Target, a DUF4258 domain-containing protein from Clostridia: MGNYIIPTEHAVKRYQERVRMMNPGKAQNAIIEGVKHSRLIALTRYGGREIRENKGIVFVCEMHGNELYVITVLISQVDLRFVV

Starting antibody Fv (heavy chain H: and light chain L:, each numbered sequentially; target residues carry no prefix): VH: QITLKESGPTLVKPTQTLTLTCTFSGFSFSISLIPVSWIRQPPGKALEWLASILSNDGTRNNPSLKSRLTVTKDTSKNQVVLTMTNMDPVDTATYYCARRYFRSGRGVFLDVWGQGTLVTVSS VL: DIQMTQSPSSLSTSVGDRVTITCRASQGNEKYFAWYQQKPGKAPKLLIYAIDRLQSGVASRFSGSGSGTDFTFTISSLQPEDVATYFCQQYRKSVWTFGQGTKLEIK

Predicted complex (target, then binder):
């Protein structure tokens, strides 16, 4: 799973802004570890997008083949009907 | 705007190891976040993908060349390094590095390319 | 295991003509399909991504379409600066596959 979780630049920036300021490499690794241990909350109606959560951090992900891209990061367990 | 430039030897003898670097400039964050693919083009022939290194440091090698290729990052120098072992005259080509760009809802593409470096493999 | 076959291999036509290049993929209707332009001695330039989306800064005379295994690239009105080789490309399961190219020339 780790080789298939790919944080985008945007997701790293949002992690730094919303979760914790840290260097980009550390933020990247934190996102990967967070997604690895996350639970699936929702799948969007148009396939490929997965909403995952770990320890109050929400990861908006998009599956492309065997690669899971992390699009953005949100804080707290918001009702995802408002996000999608 | 991010720019990429390939550098390395222009002439290599058969059986030698080729080492190429892709140097980045014009970006606002760590090289570790920029996913890169190496592609080559023999004179007058099609492009051939060689290997990629992803933002998670994961690597992908072309299965037909997999044992010959190594891709690494040198973040202190803003470089991605390709190593290709046991060079042969058929490996004569222009070598490019290109940025892998992901666009949500659209996929992955090679949107920024270096200008390329010609490597000739000959005695 | 994806193979990409472009047609035609070369094309000679006049300024102002409509140009059509096709690409057939051996497997799947992969939406991660793109078209590149390569001028002599230069690196490839991305023109069309995601089958039919125009890359920023690319002239509107370029377009793409397709579905399934069949994809089409079109230049609506050929200009002198469009002399180049054009490649299709697919990305699937972490593998980049390129077509063999179509060399476009002006009569």
């Amino acid at each position: 799973m780790g080789n298939y979780i790919i944080p985008t630049e945007h997701a790293v920036k949002r992690y730094q802004e919303r979760v914790r300021m840290m260097n980009p490499g550390k933020a990247q690794n934190a996102i990967i570890e967070g997604v690895k241990h996350s639970r699936l909350i929702a799948l969007t109606r148009y396939g490929g997008r997965e909403i995952r959560e770990n320890k109050g951090i929400v990861f908006v992900c998009e599956m492309h083949g065997n690669e899971l891209y992390v699009i953005t990061v949100l804080i707290s367990q918001v009702d995802l009907r408002f996000v999608v | 705007q991010i720019t990429l430039k390939e550098s390395g030897p222009t002439l290599v003898k058969p059986t030698q190891t080729l080492t190429l670097t892709c140097t980045f400039s014009g970006f606002s964050f760590s090289i570790s976040l920029i996913p890169v693919s190496w592609i080559r083009q023999p004179p007058g022939k099609a492009l051939e993908w060689l290997a990629s290194i992803l933002s998670n440091d994961g690597t992908r090698n072309n299965p037909s060349l997999k044992s010959r290729l190594t891709v690494t990052k040198d973040t202190s120098k803003n470089q991605v390094v390709l190593t290709m072992t046991n060079m042969d005259p058929v490996d004569t080509a222009t070598y490019y590095c290109a940025r892998r760009y992901f666009r949500s809802g659209r996929g992955v593409f090679l949107d920024v390319w270096g200008q390329g470096t010609l490597v000739t493999v000959s005695s | 295991d994806i193979q990409m076959t472009q047609s035609p291999s070369s094309l000679s036509t006049s300024v102002g003509d409509r140009v059509t290049i096709t690409c057939r993929a051996s497997q799947g209707n992969e939406k991660y399909f793109a078209w590149y332009q390569q001028k002599p001695g230069k690196a490839p330039k991305l023109l069309i991504y995601a089958i039919d989306r125009l890359q920023s800064g690319v002239a509107s005379r370029f377009s793409g379409s397709g579905s399934g295994t069949d994809f089409t690239f079109t230049i609506s009105s050929l200009q002198p600066e469009d002399v180049a080789t054009y490649f299709c490309q697919q990305y699937r399961k972490s593998v980049w596959t390129f077509g063999q190219g179509t060399k476009l020339e002006i009569k």

All structures and binding outcomes below were computed, and none was tested by experiment.

## Design 1: H:Asn56Leu/H:Gly107Ile

In the starting design, H:Asn56 of CDR-H2 hydrogen-bonded to the Ile5 backbone and lay against Ile32, while H:Gly107 of CDR-H3 grazed His64. Computed against that design, H:Asn56Leu/H:Gly107Ile was negative for binding and was dropped. Leucine, whose side chain cannot form hydrogen bonds, only brushed Gly25, Gln28 and Asn29, and the isoleucine found no stable partner. Neighbouring H:Ser55 also lost its bonds to Pro7 and Gln28. Either swap could have been responsible.

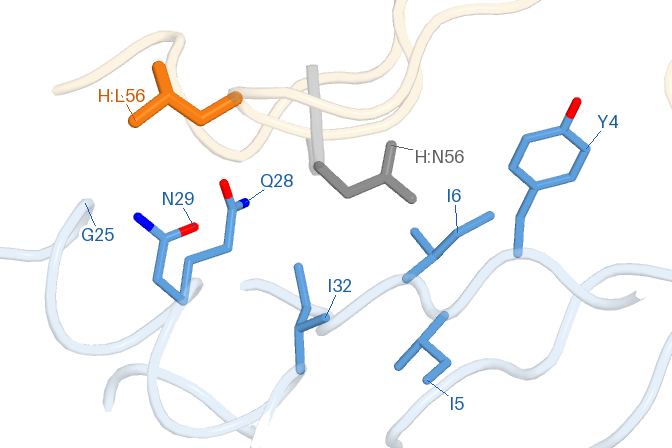
H:Asn56Leu near Ile5, Gly25, Gln28, Asn29 and Ile32, with the old side chain gray, the new one orange and target residues blue. Only one of the repeated predictions is pictured each time, with dashes for its possible hydrogen bonds; some don't hold up in repeat predictions, and the text doesn't count them.

## Design 2: H:Gly107Gln

H:Gly107Gln changed only the glycine that grazed His64. It yielded a binder predicted to grip the target less firmly than the best design so far. Glutamine made no lasting contact, so the contacts explained little. Glycine may have permitted a loop conformation that larger residues adopt less easily.

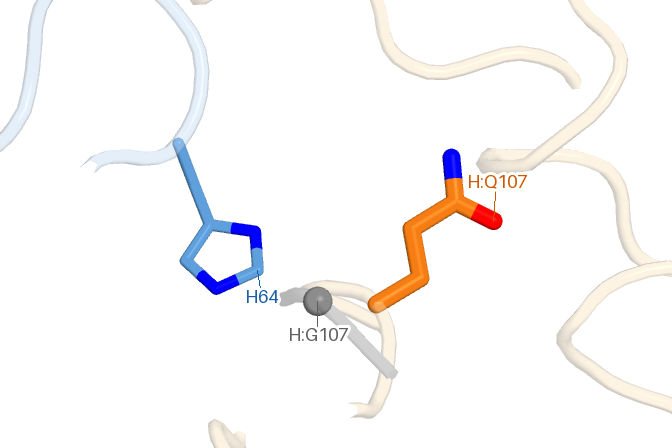
H:Gly107Gln beside target His64.

## Design 3: H:Gly107Pro/H:Val108Tyr

H:Gly107Pro/H:Val108Tyr replaced the same glycine and the adjacent valine, which rested on Tyr69. The variant showed reduced predicted binding. Proline settled against His64, and tyrosine contacted His64, Glu67 and Tyr69, hydrogen-bonding to Glu67 and the His64 backbone. However, L:Ser94 lost its bond to Glu67, and H:Phe102 no longer touched Glu62. The added contacts apparently did not offset these losses or the removal of the glycine.

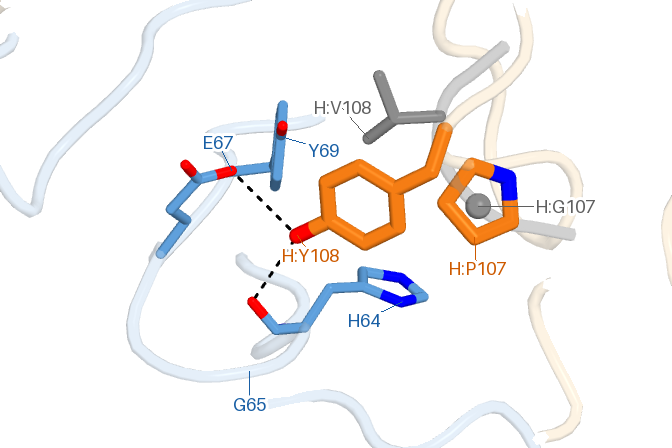
H:Gly107Pro/H:Val108Tyr with target His64, Glu67 and Tyr69.

## Design 4: H:Leu54Val/H:Ser55Tyr

H:Leu54 lay against Ile6, and H:Ser55 hydrogen-bonded to the Pro7 backbone and, through its own backbone, to Gln28. With H:Leu54Val/H:Ser55Tyr introduced, the predicted verdict for binding was essentially no change, and the pair was not kept. Valine still reached Ile6, while tyrosine leaned on Ile32. The serine's bonds disappeared, as did that between H:Asn56 and Ile5. Nonpolar contact may have compensated, or those bonds may have contributed little.

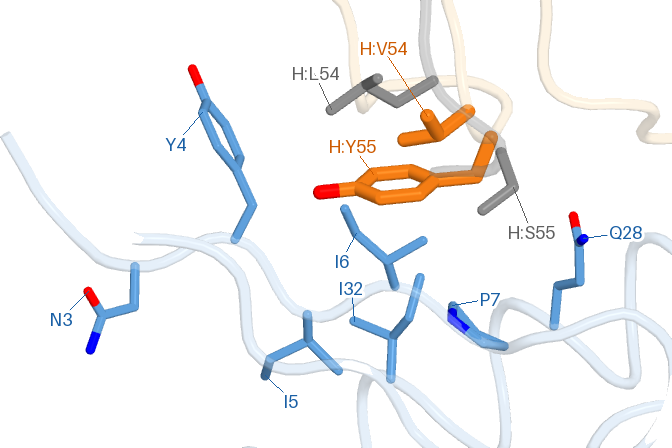
H:Leu54Val/H:Ser55Tyr among target Ile5, Ile6, Pro7, Gln28 and Ile32.

## Design 5: H:Phe102His

H:Phe102His altered the CDR-H3 ring that sat among Thr8, Glu62, His64, Tyr69 and Ile71. In the modelled complex, this was an affinity-reducing change. Histidine hydrogen-bonded to Glu62 and His64 and stayed against Tyr69, but no longer reached Thr8 or Ile71. The site probably suited a larger, nonpolar ring, since a polar one must shed water to form its bonds.

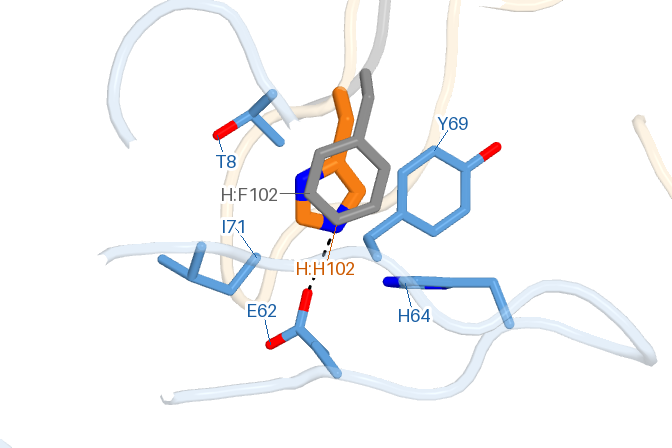
H:Phe102His with target Thr8, Glu62, His64, Tyr69 and Ile71.

## Design 6: H:Leu54Ile/L:Tyr91Asn

H:Leu54 touched Ile6, and L:Tyr91 of CDR-L3 lay against Glu67 and hydrogen-bonded to it. With H:Leu54Ile/L:Tyr91Asn included, the binder was expected to track the best design so far closely, and it did not replace it. Isoleucine retained Ile6. The shorter asparagine scarcely reached Glu67, although L:Ser94 now pressed against that residue. H:Ser55 and H:Asn56 again lost their hydrogen bonds without evident cost, suggesting that these were dispensable.

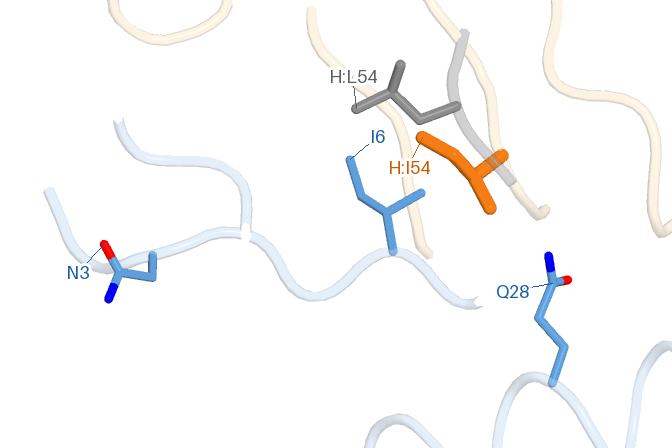
H:Leu54Ile near target Asn3, Ile6 and Gln28.

## Design 7: H:Ser55Phe/H:Arg100Ile

H:Ser55Phe/H:Arg100Ile replaced the serine bonded to Pro7 and Gln28, along with a CDR-H3 arginine that formed a salt bridge with Glu67 and a hydrogen bond to Tyr69. Computed against the best design so far, the pair was strongly negative for binding. The binder could not be placed reliably on the target. Because an aromatic residue at H:55 had been tolerated in design 4, removal of the positive charge facing Glu67 was the likelier cause, though it was not isolated.

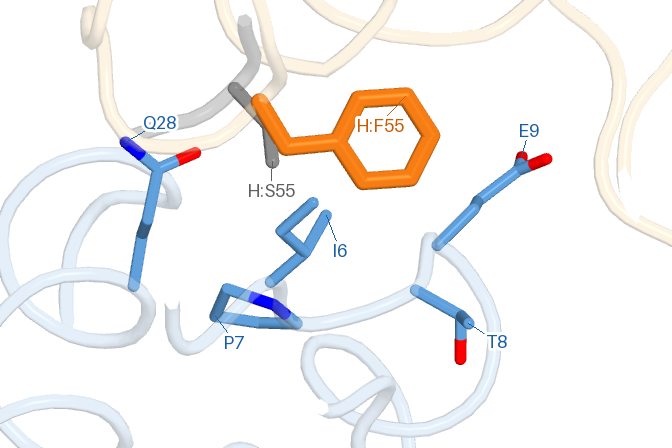
H:Ser55Phe with target Ile6, Pro7, Thr8, Glu9 and Gln28.

## Design 8: H:Phe102Asp/L:Tyr32Thr

H:Phe102Asp/L:Tyr32Thr removed the ring lying among Thr8, Glu62, His64, Tyr69 and Ile71, and a CDR-L1 tyrosine that rested on and hydrogen-bonded to His64. The resulting binder was predicted to hold the target far less firmly. No dependable binding geometry emerged. Both swaps gave up aromatic surface, and aspartate may also have been repelled by Glu62.

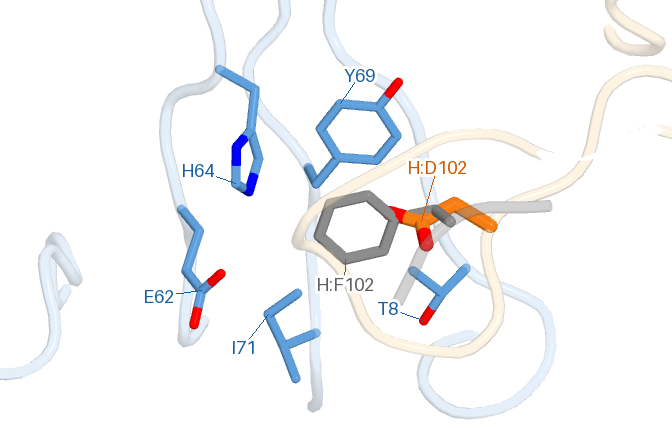
H:Phe102Asp among target Thr8, Glu62, His64, Tyr69 and Ile71.

## Design 9: H:Ser55Ile

H:Ser55Ile changed only the serine that bonded to Pro7 and Gln28. This variant showed weaker computed binding than the best design so far. Isoleucine kept the backbone bond to Gln28 and lay against Ile6, Pro7 and Gln28, but lost the bond to Pro7. That bond had seemed expendable earlier, so the contacts offered no clear explanation.

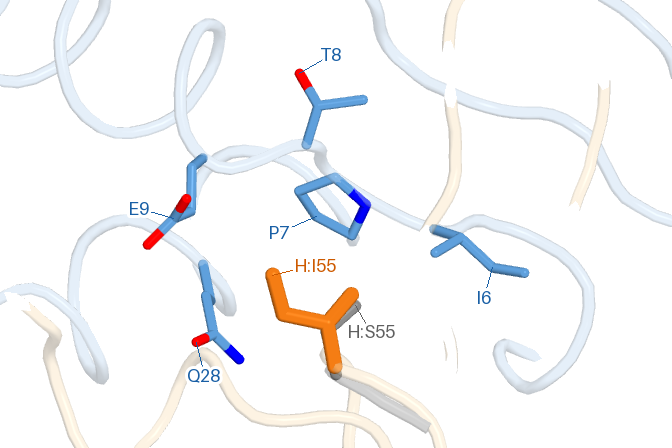
H:Ser55Ile beside target Ile6, Pro7 and Gln28.

## Design 10: H:Phe102Thr

H:Phe102Thr put a small polar residue in place of the ring spanning Thr8, Glu62, His64, Tyr69 and Ile71. Once it was introduced, the predicted verdict for binding was severe impairment. The modelled complex was too uncertain for contacts to be assigned. As a lone swap, it pointed to H:Phe102 as an anchor whose bulk histidine could partly supply and threonine could not.

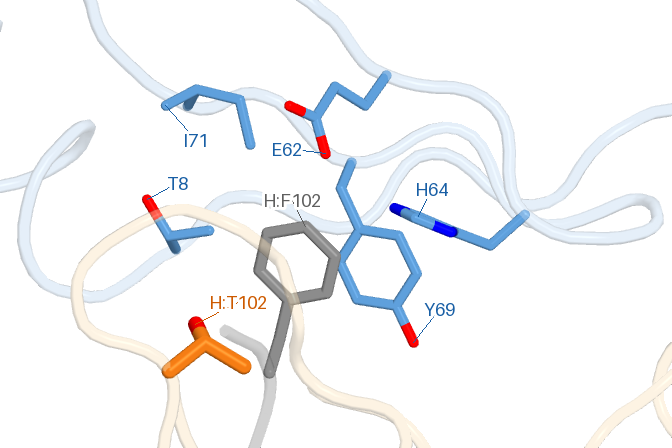
H:Phe102Thr with target Thr8, Glu62, His64, Tyr69 and Ile71.

## Design 11: H:Arg60Leu

H:Arg60Leu replaced a CDR-H2 arginine that leaned on Tyr4 without forming a salt bridge to the target. For the complex, this was predicted to be an affinity-enhancing change, and it was carried forward. Leucine kept the Tyr4 contact. It probably covered the aromatic ring without the cost of drawing a flexible, charged side chain out of water.

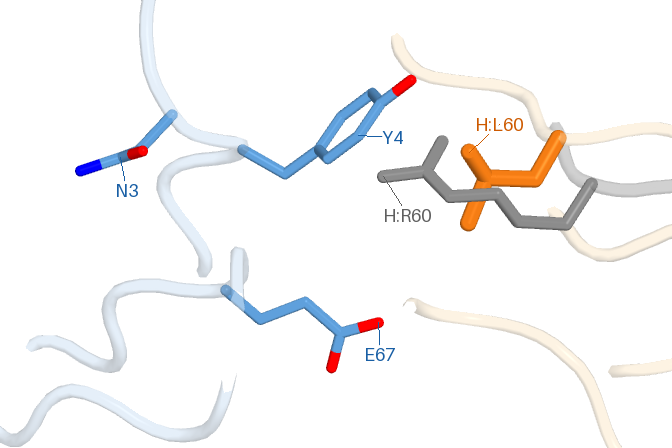
H:Arg60Leu near target Asn3, Tyr4 and Glu67.

## Design 12: H:Leu54Ala/L:Lys31Asn

In the new best design so far, H:Leu54 contacted Tyr4 and Ile6, and L:Lys31 of CDR-L1 skimmed His64. With H:Leu54Ala/L:Lys31Asn included, the binder was expected to underperform that design. Alanine reached only Ile6, asparagine made no persistent contact, and the binder shifted on the target. H:Thr59 gained a backbone bond to Tyr4, but L:Tyr91 and L:Ser94 lost contacts with Glu67. Since valine and isoleucine had been tolerated at H:54, alanine may have been too small, although the light-chain swap could have contributed.

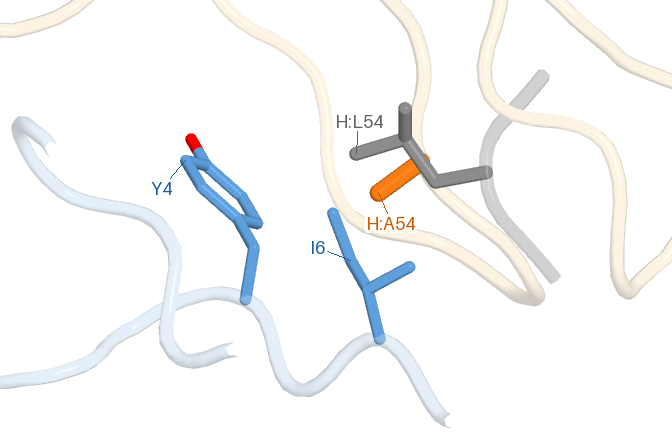
H:Leu54Ala beside target Tyr4 and Ile6.

## Design 13: H:Arg100His/H:Val108Leu

H:Arg100His/H:Val108Leu replaced the arginine bonded to Glu67 and Tyr69, and a valine that now only brushed those residues. Computed against the best design so far, the outcome was strongly negative for binding. Leucine rested on Tyr69, but histidine hardly reached Glu67 or Tyr69, and L:Ser94 also lost its bond to Glu67. Histidine is shorter than arginine and mostly uncharged. As in design 7, the missing salt bridge was the probable cause, though the second swap could not be excluded.

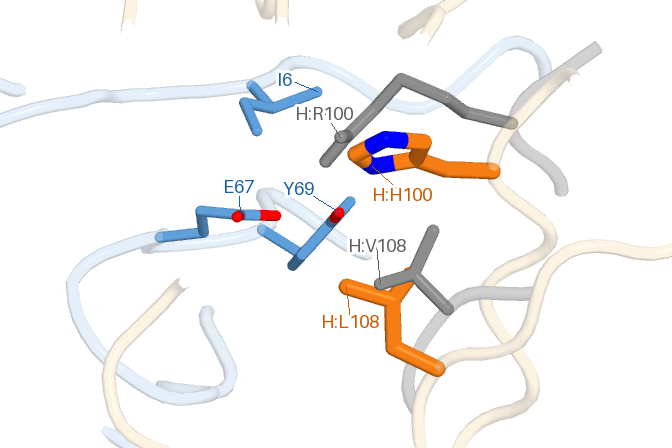
H:Arg100His/H:Val108Leu with target Ile6, Glu67 and Tyr69.

## Design 14: H:Ser104Asn

H:Ser104Asn lengthened a CDR-H3 residue that hydrogen-bonded to Arg49 and Glu62. It yielded a binder with a looser predicted grip than the best design so far. Asparagine kept the Arg49 bond and touched Ile71, but lost Glu62. The compact serine hydroxyl, able to donate and accept hydrogen bonds, likely fitted better between these oppositely charged residues.

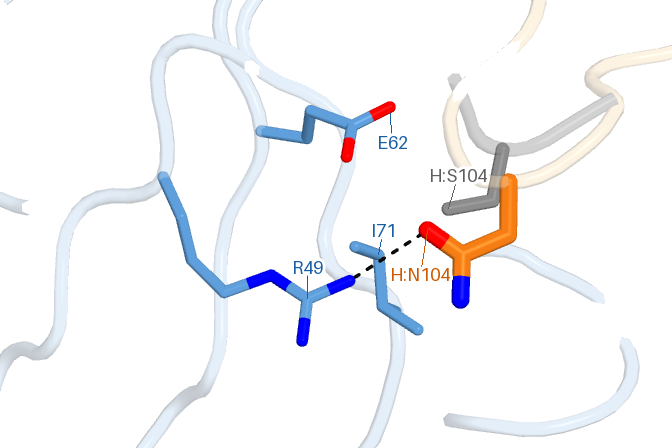
H:Ser104Asn among target Arg49, Glu62 and Ile71.

## Design 15: H:Ile31Phe/H:Ser55Pro

H:Ile31 of CDR-H1 had no regular contact with the target, and H:Ser55 by now only grazed Gln28. The H:Ile31Phe/H:Ser55Pro variant showed improved predicted binding, and both swaps were kept alongside H:Arg60Leu. Proline lay against Ile6. The new phenylalanine did not engage the target, but nearby H:Phe29 gained contacts with Val12, Lys13 and Pro24. Proline may have stiffened CDR-H2, and phenylalanine may have repositioned CDR-H1, but their contributions could not be separated.

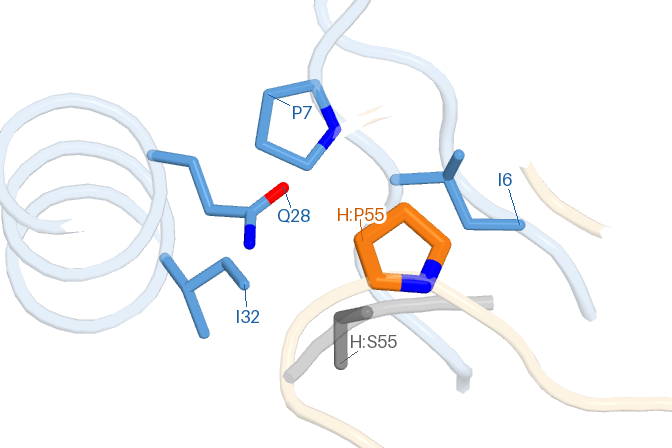
H:Ser55Pro with target Ile6, Pro7, Gln28 and Ile32.

## Design 16: H:Asn56His/H:Phe102His

H:Asn56 rested on Ile32, and H:Phe102 on Thr8, His64, Tyr69 and Ile71. In the modelled complex, H:Asn56His/H:Phe102His was a sharply affinity-reducing change. H:His56 preserved the Ile32 contact, while H:His102 again traded Thr8 and Ile71 for hydrogen bonds to Glu62 and His64. Design 5 implicated that trade, although H:Asn56His may have deepened the loss.

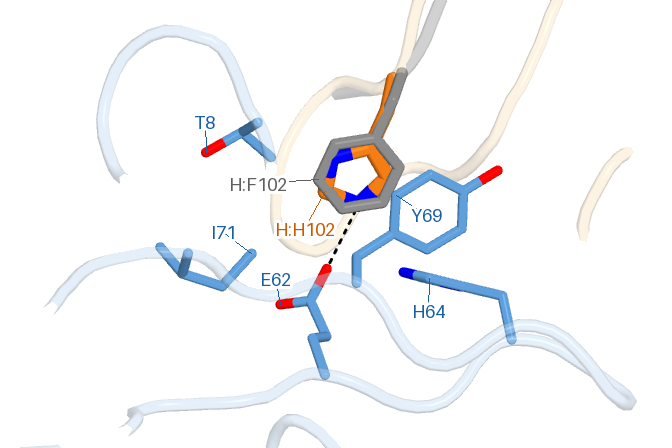
H:Phe102His among target Thr8, Glu62, His64, Tyr69 and Ile71.

## Design 17: H:Val36Ala/H:Gly105Lys

H:Val36 of CDR-H1 made no sustained target contact, and H:Gly105 of CDR-H3 hydrogen-bonded to Glu62 through its backbone. With H:Val36Ala/H:Gly105Lys included, the binder was predicted to outbind the best design so far, and it took that place. Lysine preserved the backbone bond, alanine stayed out of contact, and H:Pro55 now also reached Pro7 and Gln28. A positive charge near Glu62 or a subtle loop adjustment may have helped, but no new salt bridge appeared and neither swap was tested alone.

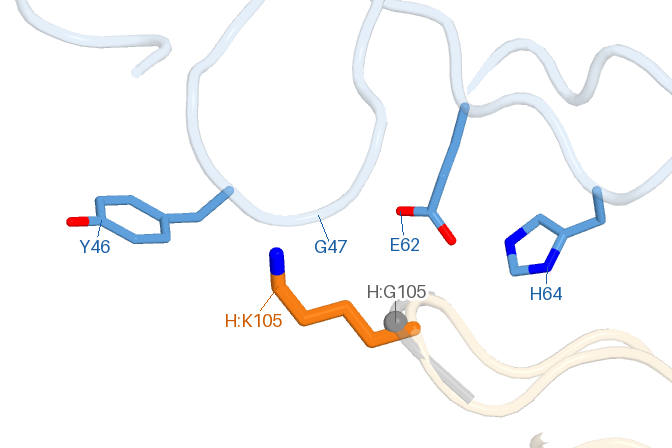
H:Gly105Lys near target Tyr46, Gly47, Glu62 and His64.

## Design 18: H:Val108Pro/L:Tyr32Phe

H:Val108 lightly touched Glu67 and Tyr69, while L:Tyr32 lay against His64 and hydrogen-bonded to it. Computed against the best design so far, H:Val108Pro/L:Tyr32Phe was about flat for binding and was not adopted. Proline brushed Tyr69, and phenylalanine stayed on His64 without the hydrogen bond. This suggested that the tyrosine hydroxyl added little.

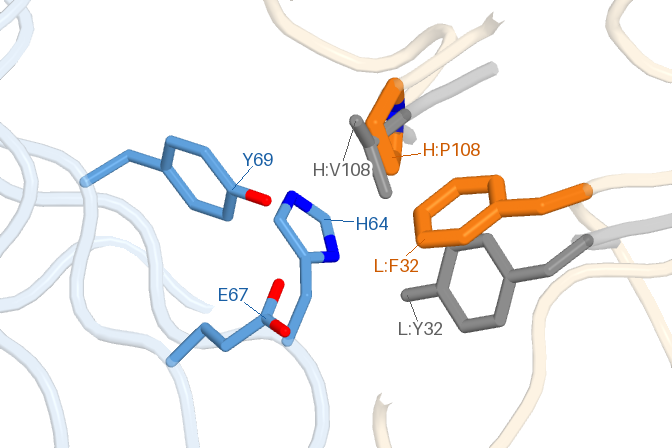
H:Val108Pro/L:Tyr32Phe with target His64, Glu67 and Tyr69.

## Final design and target preferences

The best design overall was design 17, carrying H:Ile31Phe/H:Val36Ala/H:Ser55Pro/H:Arg60Leu/H:Gly105Lys. Its predicted binding was far better than that of the starting antibody, and its interface was modelled with moderate confidence.

Final sequence: VH: QITLKESGPTLVKPTQTLTLTCTFSGFSFSFSLIPASWIRQPPGKALEWLASILPNDGTLNNPSLKSRLTVTKDTSKNQVVLTMTNMDPVDTATYYCARRYFRSKRGVFLDVWGQGTLVTVSS VL: DIQMTQSPSSLSTSVGDRVTITCRASQGNEKYFAWYQQKPGKAPKLLIYAIDRLQSGVASRFSGSGSGTDFTFTISSLQPEDVATYFCQQYRKSVWTFGQGTKLEIK

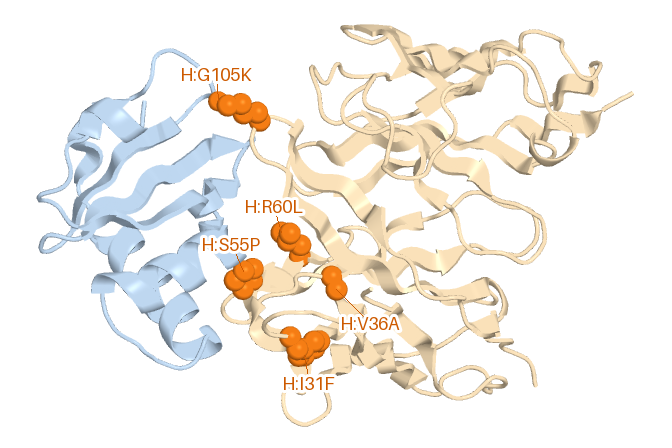
The whole final complex, with the target pale blue, the binder pale orange and side chains that differ from the start as orange spheres.

The predictions favored an interface anchored by CDR-H3. This meant a large nonpolar ring at H:102 against Thr8, His64, Tyr69 and Ile71, a long positive side chain at H:100 for Glu67, and a small hydroxyl at H:104 between Arg49 and Glu62. H:105 bonded to Glu62 through its backbone and accommodated lysine. The light chain added an aromatic ring at L:32 against His64, and hydrogen bonds from L:Tyr91 to Glu67 and from L:Ser94 to Asn66 and Glu67.

Along the target strand bearing Tyr4, Ile6 and Pro7, the predictions favored leucine at H:60, a medium-sized aliphatic residue at H:54, and proline at H:55 when paired with H:Phe31. H:Phe29 and H:Leu33 covered the helical surface around Glu9, Val12 and Pro24, but were never varied.

The swaps to avoid, by these predictions, were smaller or polar residues at H:102, asparagine at H:104, isoleucine at H:55, and replacements of H:Gly107 or, probably, H:Arg100. Extra contacts alone did not ensure better computed binding, particularly when they came at the expense of these CDR-H3 residues.